Reading a nanobody interface on the iron-binding protein IscA

The target is the iron-binding protein IscA, and its sequence here is: MAISMTEAAAQHVRRSLDGRGKGDGIRLGVRTTGCSGLAYVLEFVDEISEDDQVFESHGEKVIIDPKSLAYLDGTELDFVKEGLNEGFKFNNPNVRGECGCGESFNV
The binder is a nanobody, numbered sequentially along its chain like the target, and it starts as: EVQLVESGGGLVQAGGSLRLFCAASGFAVSDVIMAWLRQAPGKRREWVALIKPDGKANYADSVKDRFTISRDNAKNTVSLQMNSLKPEDTAIYFCARIKLEEPPLWGQGTQVTVSS

This is the structural model for those sequences.
């Protein structure tokens, strides 16, 4: 069981942390939505708490709180660029469906 | 009142076995994700095993094939069977209820000490 990042995602995280001048890594989480599904949450982390689970890929840390871990097990965080758009992509093997709005998923 | 009570910890020789129990009250263990985490001195609390409402279990790589999480819905308990124990398994073991919209509910913990 692991959470990971591609090299592209790790490089983007490193660049972002360098631009901030601080931070220990990126937090990946989930929250419920009004669509009765789940949504990903990403944020840069300045402090890792006692209860956080830490996974390292390509020299960068992904921080997961315990409540999100069950929904994210095996997820690979990628960073992709398609034409003028760029952003993080979540390759999550637990996903069973996605909301038609494209902002939520089910497990 | 919602609470979790861990039991079953103790001192055991390396290579031995121990079974931990978590008694839940105020909610059904079958309706939520239940987990075991552990904290060794000077380290962060790390997850060990979890069991989902559908009965599927996941394990940390460090304990896979040695530990088994199980659930007894009639007794409203979760247990952790620990085999082939190693000194590095020494820690306080915590039972937790995991719900996405709430902070985790923790028990008080039970000490497991594995002597070499």
């Amino acid at each position: 069981m692991a959470i990971s990042m591609t090299e592209a995602a790790a490089q983007h995280v490193r660049r972002s942390l360098d631009g901030r001048g601080k931070g220990d890594g990126i937090r990946l989480g989930v929250r419920t939505t009004g669509c009765s599904g789940l949504a990903y949450v990403l944020e840069f982390v300045d402090e890792i708490s006692e209860d956080d689970q830490v996974f390292e890929s390509h020299g960068e840390k992904v921080i997961i709180d315990p409540k999100s871990l069950a929904y994210l097990d095996g997820t690979e965080l990628d960073f992709v660029k398609e034409g003028l758009n760029e952003g993080f992509k979540f390759n999550n093997p637990n996903v069973r469906g996605e909301c038609g709005c494209g902002e939520s998923f089910n497990v | 009142e919602v609470q979790l009570v861990e039991s079953g910890g103790g001192l055991v020789q390396a290579g031995g076995s121990l079974r931990l129990f978590c008694a839940a009250s105020g909610f059904a263990v079958s309706d939520v994700i239940m987990a075991w985490l552990r904290q060794a001195p000077g380290k962060r609390r790390e997850w060990v095993a979890l069991i989902k409402p559908d009965g599927k279990a996941n394990y940390a790589d460090s304990v896979k094939d040695r530990f088994t999480i199980s659930r007894d819905n009639a007794k409203n308990t979760v247990s952790l069977q620990m085999n082939s124990l190693k000194p590095e398994d020494t820690a306080i073991y915590f039972c937790a209820r995991i719900k996405l919209e709430e902070p985790p509910l923790w028990g008080q913990g039970t000490q497991v000490t594995v002597s070499s």
Every structure and every binding outcome below is a computed estimate, not a measurement, and only experiments could confirm any of it.

Let us begin in the binder's CDR2, with K56R, N58S and Y59W made together. The starting model places the nanobody too uncertainly to say what K56, N58 or Y59 touches. Say what this trio does to the interaction with the target. It is predicted to tighten it, so all three substitutions are carried forward. In the new model S58 hydrogen-bonds to the target's D73, and the backbone of W59 pairs with the backbone of M1. R56 sits near the target's R96, a like-charge pairing that should not help. A small polar serine plausibly suits acidic D73, but the three changes arrive together and none can claim the credit.

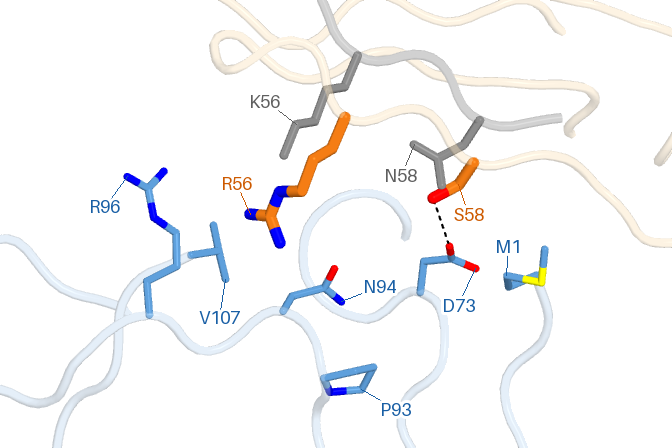
N58S and K56R near target residues M1, D73, N94 and R96, with the old side chains gray, the new ones orange and the target blue. Throughout, dashed lines are the polar contacts of just the one model drawn; the text goes by what most predictions agree on, which may be fewer bonds.

Next, take R56S in CDR2 with I98E and L100M in CDR3. In the running best, R56 lies near the target's R96, I98 packs against K67, and L100 rests on V30, R31, K67 and Y71. Does this variant strengthen the binding of the binder to the target? No, binding is predicted to get much weaker, and the running best stays. The model no longer settles on a placement, so there are no new contacts to read. One likely factor is E98, which puts a charge where a greasy side chain had been packing, though the trio cannot be untangled.

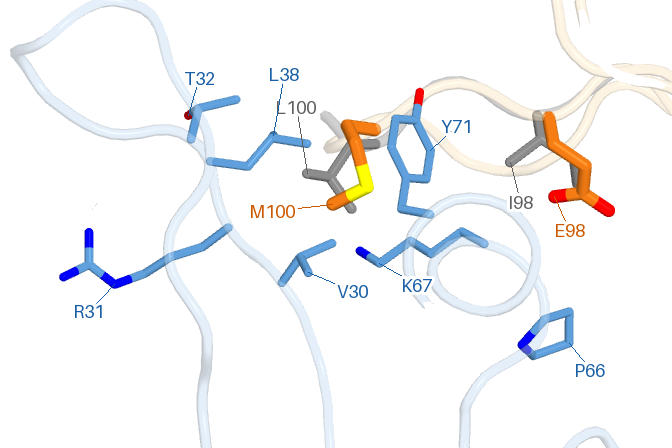
L100M and I98E near target residues V30, R31, K67 and Y71.

What about I33T in CDR1, with K52Y and R56N in CDR2? I33 packs on the target's A70 and Y71, K52 hydrogen-bonds to N94, and R56 is still beside R96. Before I put this variant on the order sheet, tell me: does it hurt binding to the target? Yes, predicted binding suffers badly, and nothing is carried forward. Again the model finds no dependable placement. Threonine is more polar than isoleucine and probably a poorer partner for A70 and Y71, but the loss of K52 could matter as much.

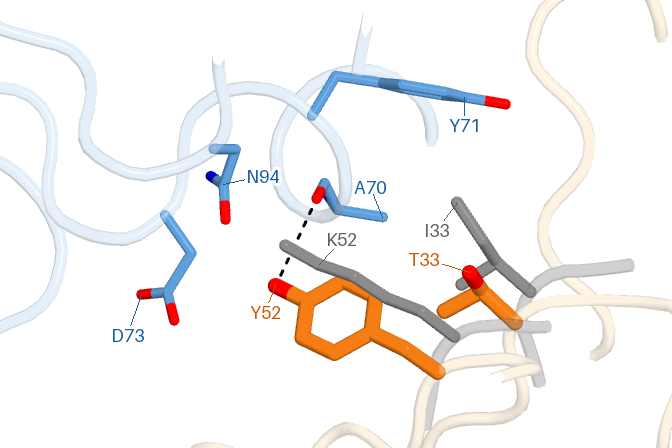
K52Y and I33T near target residues A70, Y71, D73 and N94.

Now a single substitution, L100F. L100 is the CDR3 leucine that packs on the target's V30, R31, K67 and Y71. Say what an aromatic ring there does to the interaction with the target. It is predicted to loosen it, so L100 stays. No trustworthy contacts remain to compare. Phenylalanine is as greasy as leucine but bulkier, so size is the likelier problem.

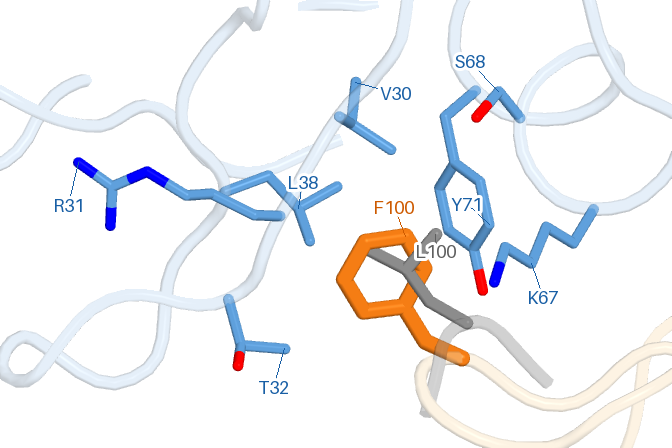
L100F near target residues V30, R31, K67 and Y71.

Consider W59Y in CDR2 together with I98D and E101K in CDR3. W59 pairs backbone to backbone with the target's M1, I98 packs on K67, and E101 makes only slight contact with T32. Does the variant strengthen the binding of the binder to the target? No, binding is predicted to become far weaker, and the running best is unchanged. The binder's position is once more unclear in the model. D98, like E98 before it, swaps a greasy contact for a charge, which probably costs packing, but its two companions may share the blame.

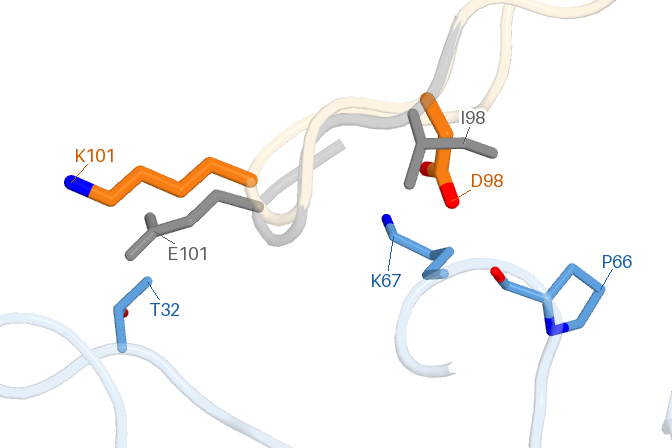
I98D and E101K near target residues T32, P66 and K67.

Suppose position 98 becomes small and polar instead: I98S, paired with L50V in CDR2. L50 packs on the target's A70, and I98 on K67. Before I put this pair on the order sheet, tell me: does it hurt binding to the target? Yes, binding is predicted to suffer, and neither substitution is kept. The new contacts cannot be read with confidence. Both replacements are smaller than what they replace, so lost packing is a reasonable guess, without saying which matters more.

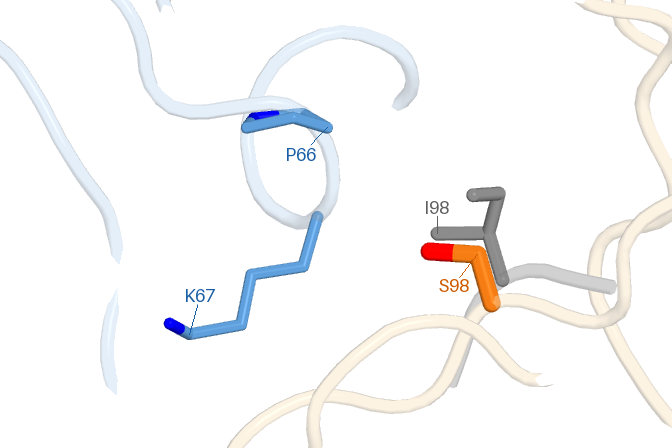
I98S near target residues P66 and K67.

Back to position 100, where L100 covers the target's V30, R31, K67 and Y71. Say what L100K does to the interaction with the target. It is predicted to loosen it, and the leucine stays. The model offers no reliable new pose. Here the chemistry suggests a reason: the lysine brings a positive charge toward a patch that already holds R31 and K67.

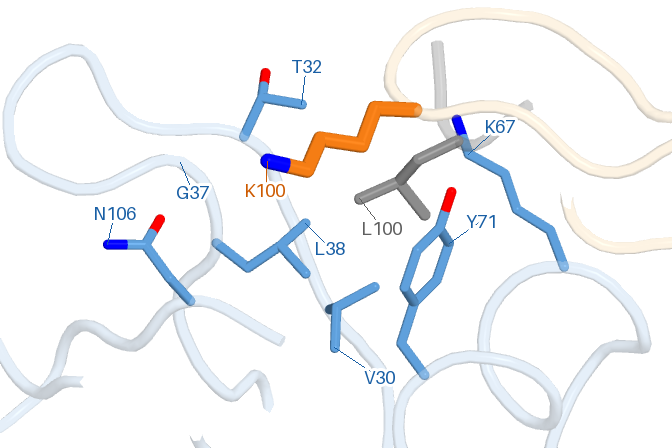
L100K near target residues V30, T32, K67 and Y71.

And if the residue at 100 is polar but uncharged? The variant is L100N, with I33L in CDR1. I33 packs on the target's A70 and Y71, while L100 keeps the four contacts just described. Does this strengthen the binding of the binder to the target? No, it is predicted to weaken binding greatly, and both old residues stay. The placement is lost again. Asparagine is a poor substitute for a greasy side chain, which may explain much of it, but I33L was not tried alone.

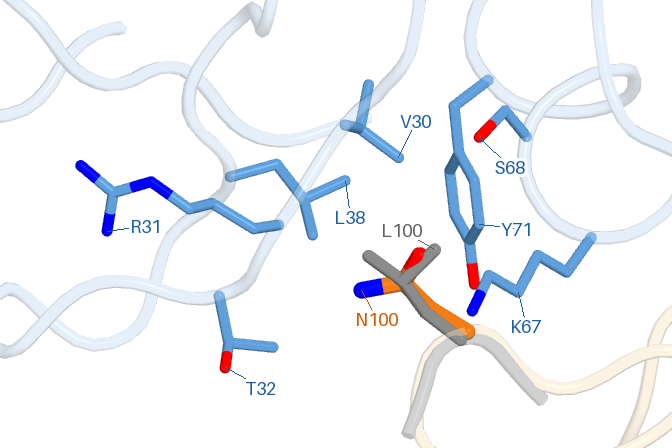
L100N near target residues V30, R31, K67 and Y71.

Move to the far end of CDR3, where P104 has no steady contact with the target. The substitution is P104I. Before I put it on the order sheet, tell me: does it hurt binding to the target? No, it is predicted to help, and I104 joins the running best. The isoleucine packs on the target's P66 and K67. Nearby, L37 also reaches P66, I98 reaches A70, and the backbone of L100 hydrogen-bonds to K67. A greasy side chain at 104 probably adds contact that the proline did not make.

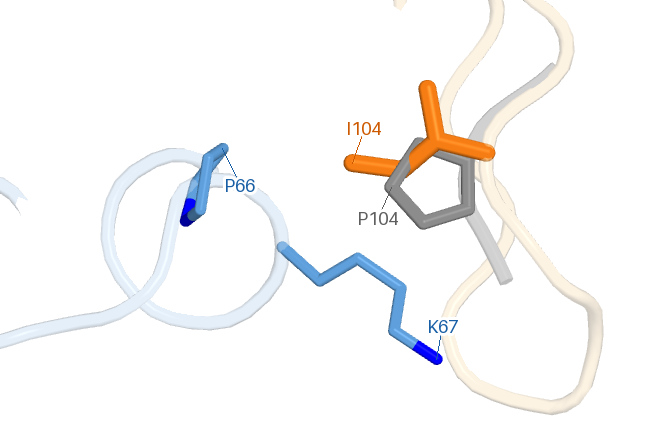
P104I near target residues P66 and K67.

Now three loops at once: I33M in CDR1, S58K in CDR2 and K99P in CDR3. I33 packs on the target's A70 and Y71, S58 packs on M1 and hydrogen-bonds to D73, and K99 just grazes K67. Say what this does to the interaction with the target. It is predicted to loosen it severely, and none of the three is carried forward. No new contacts can be trusted. Charge alone would let K58 attract D73, so simple chemistry does not explain the result, and the culprit stays unidentified.

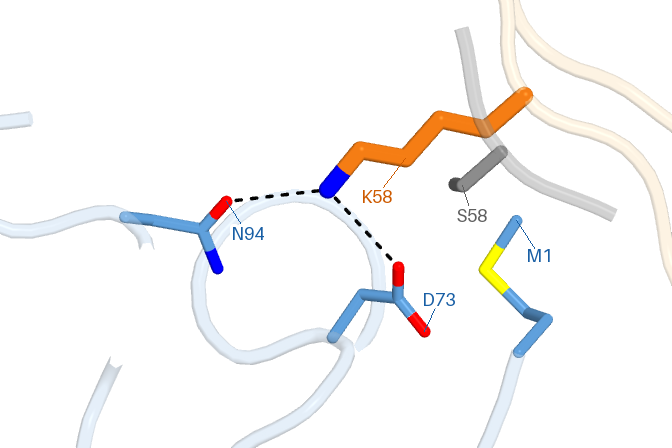
S58K near target residues M1, D73 and N94.

Try position 58 by itself, with S58I. The serine has its hydrogen bond to the target's D73 and its packing on M1. Does a greasy residue here strengthen the binding of the binder to the target? Yes, binding is predicted to get stronger, and I58 is carried forward. I58 packs against D73, while K52 moves its hydrogen bond from N94 to the backbone of A70 and packs on A70 too. Some CDR3 contacts disappear: I98 with A70, and the backbone of L100 with K67. With gains and losses this mixed, the contacts do not really explain the improvement.

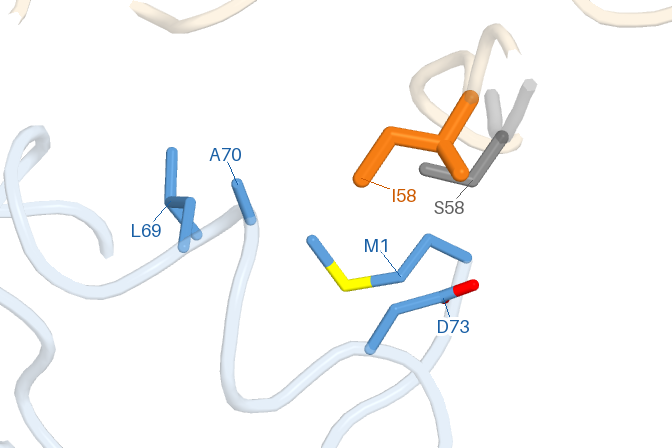
S58I near target residues M1, L69, A70 and D73.

Here are three CDR3 changes: K99N, L100I and I104P. K99 grazes the target's K67, L100 packs on V30, R31, K67 and Y71, and I104 packs on P66 and K67. Before I put them on the order sheet, tell me: do they hurt binding to the target? Yes, predicted binding suffers badly, and the running best stands. N99 still grazes K67, and I100 still covers V30, R31 and Y71, adding T32 but leaving K67. P104 touches nothing steadily, and the contacts of W47 and W59 with M1 are gone. Losing the packing at 104 is a likely contributor, though not an isolated one.

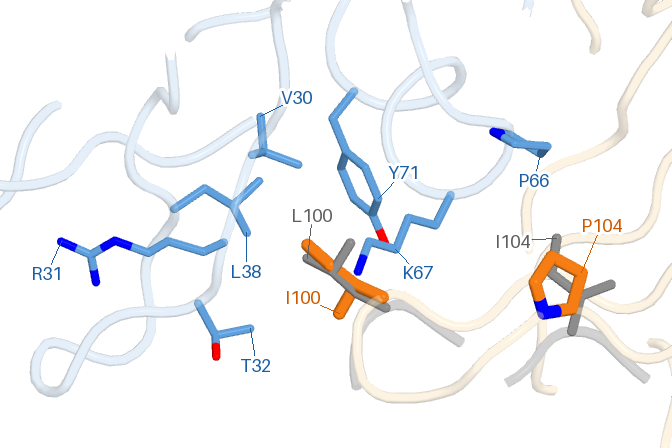
L100I and I104P near target residues V30, R31, P66, K67 and Y71.

Next come L50F in CDR2 and K99I in CDR3. L50 packs on the target's A70, and K99 has its slight contact with K67. Say what the pair does to the interaction with the target. It is predicted to tighten it, so F50 and I99 are both carried forward. F50 packs on L69 as well as A70, and I99 touches K67 as lightly as before. K52 now forms a salt bridge with D73, and R56 is no longer crowded against R96. The larger aromatic ring probably covers more greasy surface, but the pair leaves the credit open.

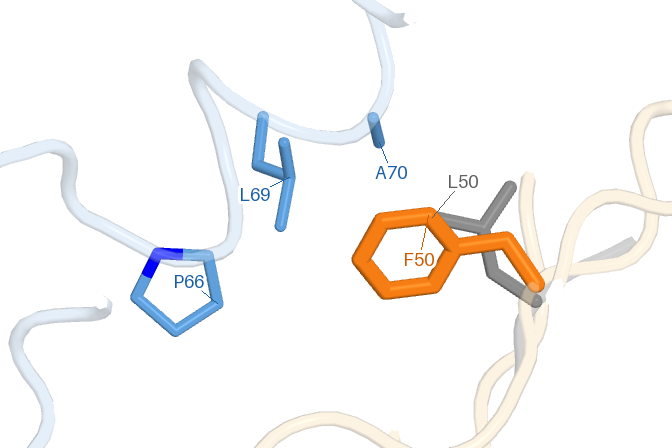
L50F near target residues P66, L69 and A70.

What of A28T in CDR1, where A28 has no steady contact with the target? Does it strengthen the binding of the binder to the target? No, binding is predicted to stay about the same, and A28 is kept. T28 does not make steady contact either, which fits a residue lying away from the interface.

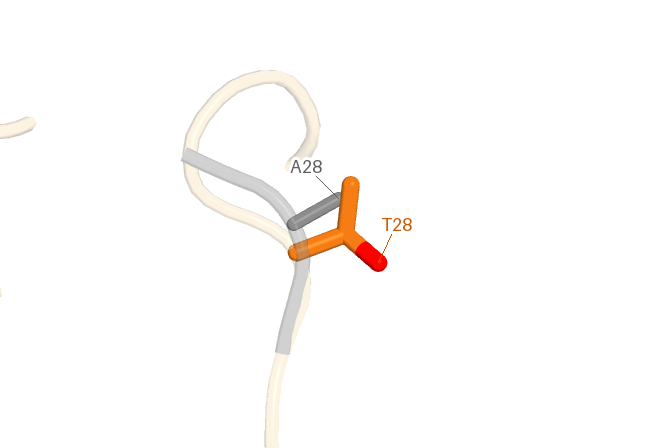
A28T, with no target residue close enough to be drawn.

Now I58S returns the serine in CDR2, alongside E101T and P103E in CDR3. I58 packs on the target's D73, E101 hydrogen-bonds to T32 and packs on it, and P103 grazes K67. Before I put this variant on the order sheet, tell me: does it hurt binding to the target? No, it is predicted to be essentially neutral, and the running best is retained. S58 recovers the hydrogen bond to D73, T101 keeps only a slight touch on T32, and E103 still grazes K67. D54 gains a salt bridge with R96, while R56 comes close to that same arginine. Gains and losses may simply offset each other.

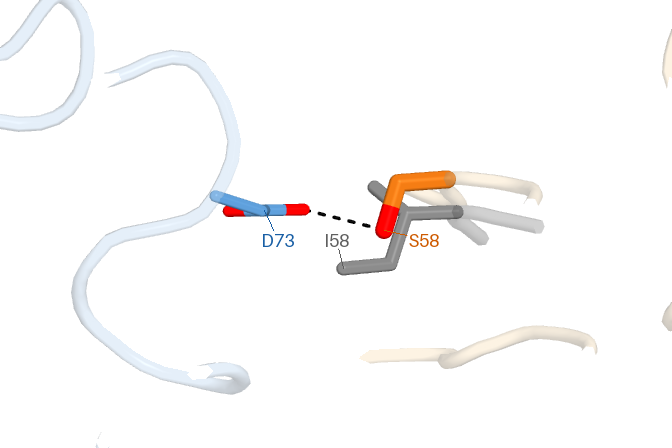
I58S near target residue D73.

Take W59Y in CDR2 with P103E in CDR3. In the current running best W59 has no steady contact with the target, and P103 only grazes K67. Say what this pair does to the interaction with the target. It is predicted to loosen it, and neither change is kept. Y59 brushes M1, and E103 has no steady contact. Elsewhere K52 loses its salt bridge with D73 and I98 its packing on A70. Those losses may account for the result, but the contacts do not show why these two substitutions would cause them.

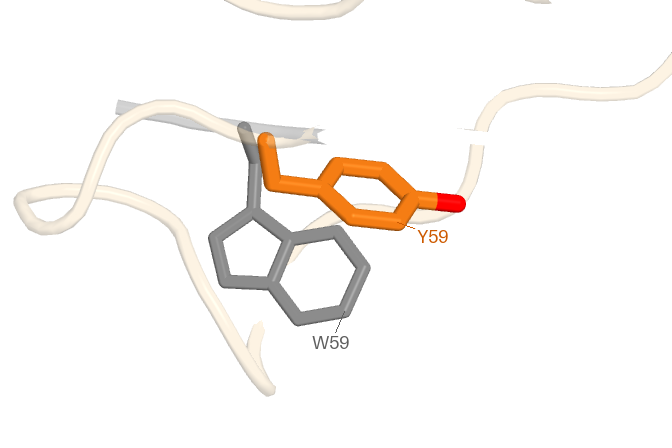
W59Y, with no target residue close enough to be drawn.

Would a ring do better than isoleucine at 104? I104 packs on the target's P66 and K67, and the substitution is I104F. Does it strengthen the binding of the binder to the target? No, binding is predicted to get far weaker, and I104 stays. F104 still packs on P66 and K67, and D54 gains a salt bridge with R96, but K52 loses its own with D73. The bulkier ring may fit less well, though the contacts alone hardly account for so large a drop.

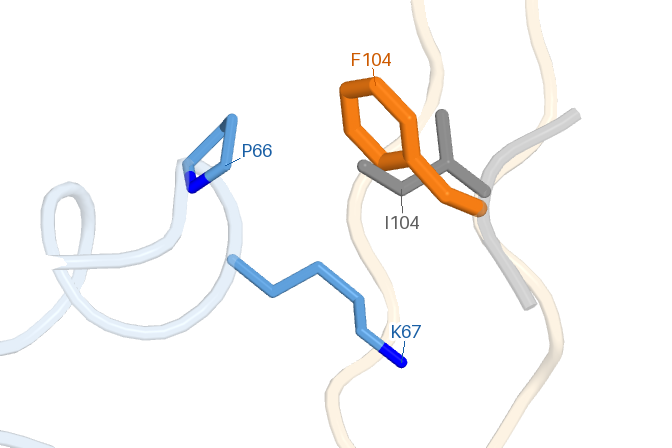
I104F near target residues P66 and K67.

Return to CDR2, where F50 packs on the target's L69 and A70, and consider F50L alone. Before I put it on the order sheet, tell me: does it hurt binding to the target? Yes, binding is predicted to suffer, and the phenylalanine stays. L50 still reaches L69 and A70, but K52 packs on A70 rather than bridging to D73, I98 leaves A70, and R56 is near R96 again. The smaller side chain probably fills the greasy surface less fully.

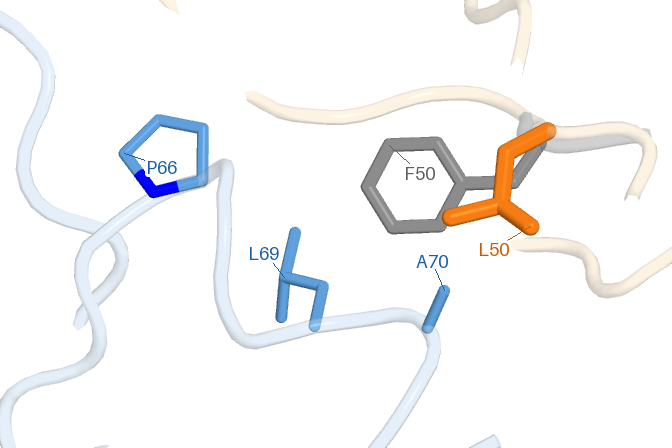
F50L near target residues P66, L69 and A70.

And F50I, a branched side chain in place of that ring on L69 and A70? Say what it does to the interaction with the target. It is predicted to loosen it, so F50 is kept. I50 packs on the same two residues, and D54 gains a salt bridge with R96, but K52 again gives up D73 for A70 and I98 again loses A70. As with leucine, reduced bulk is the plausible reason.

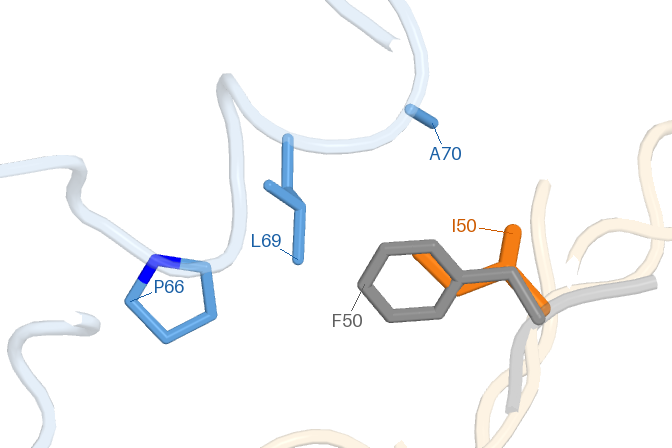
F50I near target residues P66, L69 and A70.

The overall best is therefore the variant carrying F50, R56, I58, W59, I99 and I104. It is predicted to bind far better than the starting design, with moderate confidence in its modelled interface: EVQLVESGGGLVQAGGSLRLFCAASGFAVSDVIMAWLRQAPGKRREWVAFIKPDGRAIWADSVKDRFTISRDNAKNTVSLQMNSLKPEDTAIYFCARIILEEPILWGQGTQVTVSS

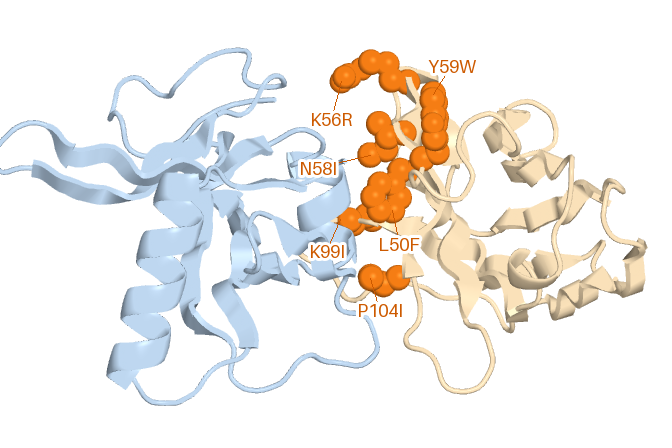
The whole final complex, with the target pale blue, the binder pale orange and the side chains that differ from the start shown as orange spheres.

So what does this target want from a binder? The predictions favor a greasy core over the target's V30, P66, K67, L69, A70 and Y71. Position 50 wants a large aromatic: with F50 in place, both leucine and isoleucine are predicted to be weaker. Position 104 wants isoleucine, since proline gives up the contact and phenylalanine fares far worse. Position 100 wants leucine: phenylalanine and lysine each fail alone, while methionine, asparagine and isoleucine appear only in losing combinations. Keeping isoleucine at 98 and 33 is also favored, though every alternative there was tried alongside other changes.

Around that core, charge and polarity matter. K52 is best kept where it can bridge to the target's D73. In the final model R45 bridges to D51, and R44 and Q39 contact E50, but those framework positions were never varied. Position 58 is less settled: isoleucine improves on serine in one background, yet a variant that restores serine along with other changes comes out about even. The value of R56 near the target's R96 is also unresolved. What the predictions advise against is a charged or polar residue in the greasy core, extra bulk at 100 or 104, and lost bulk at 50.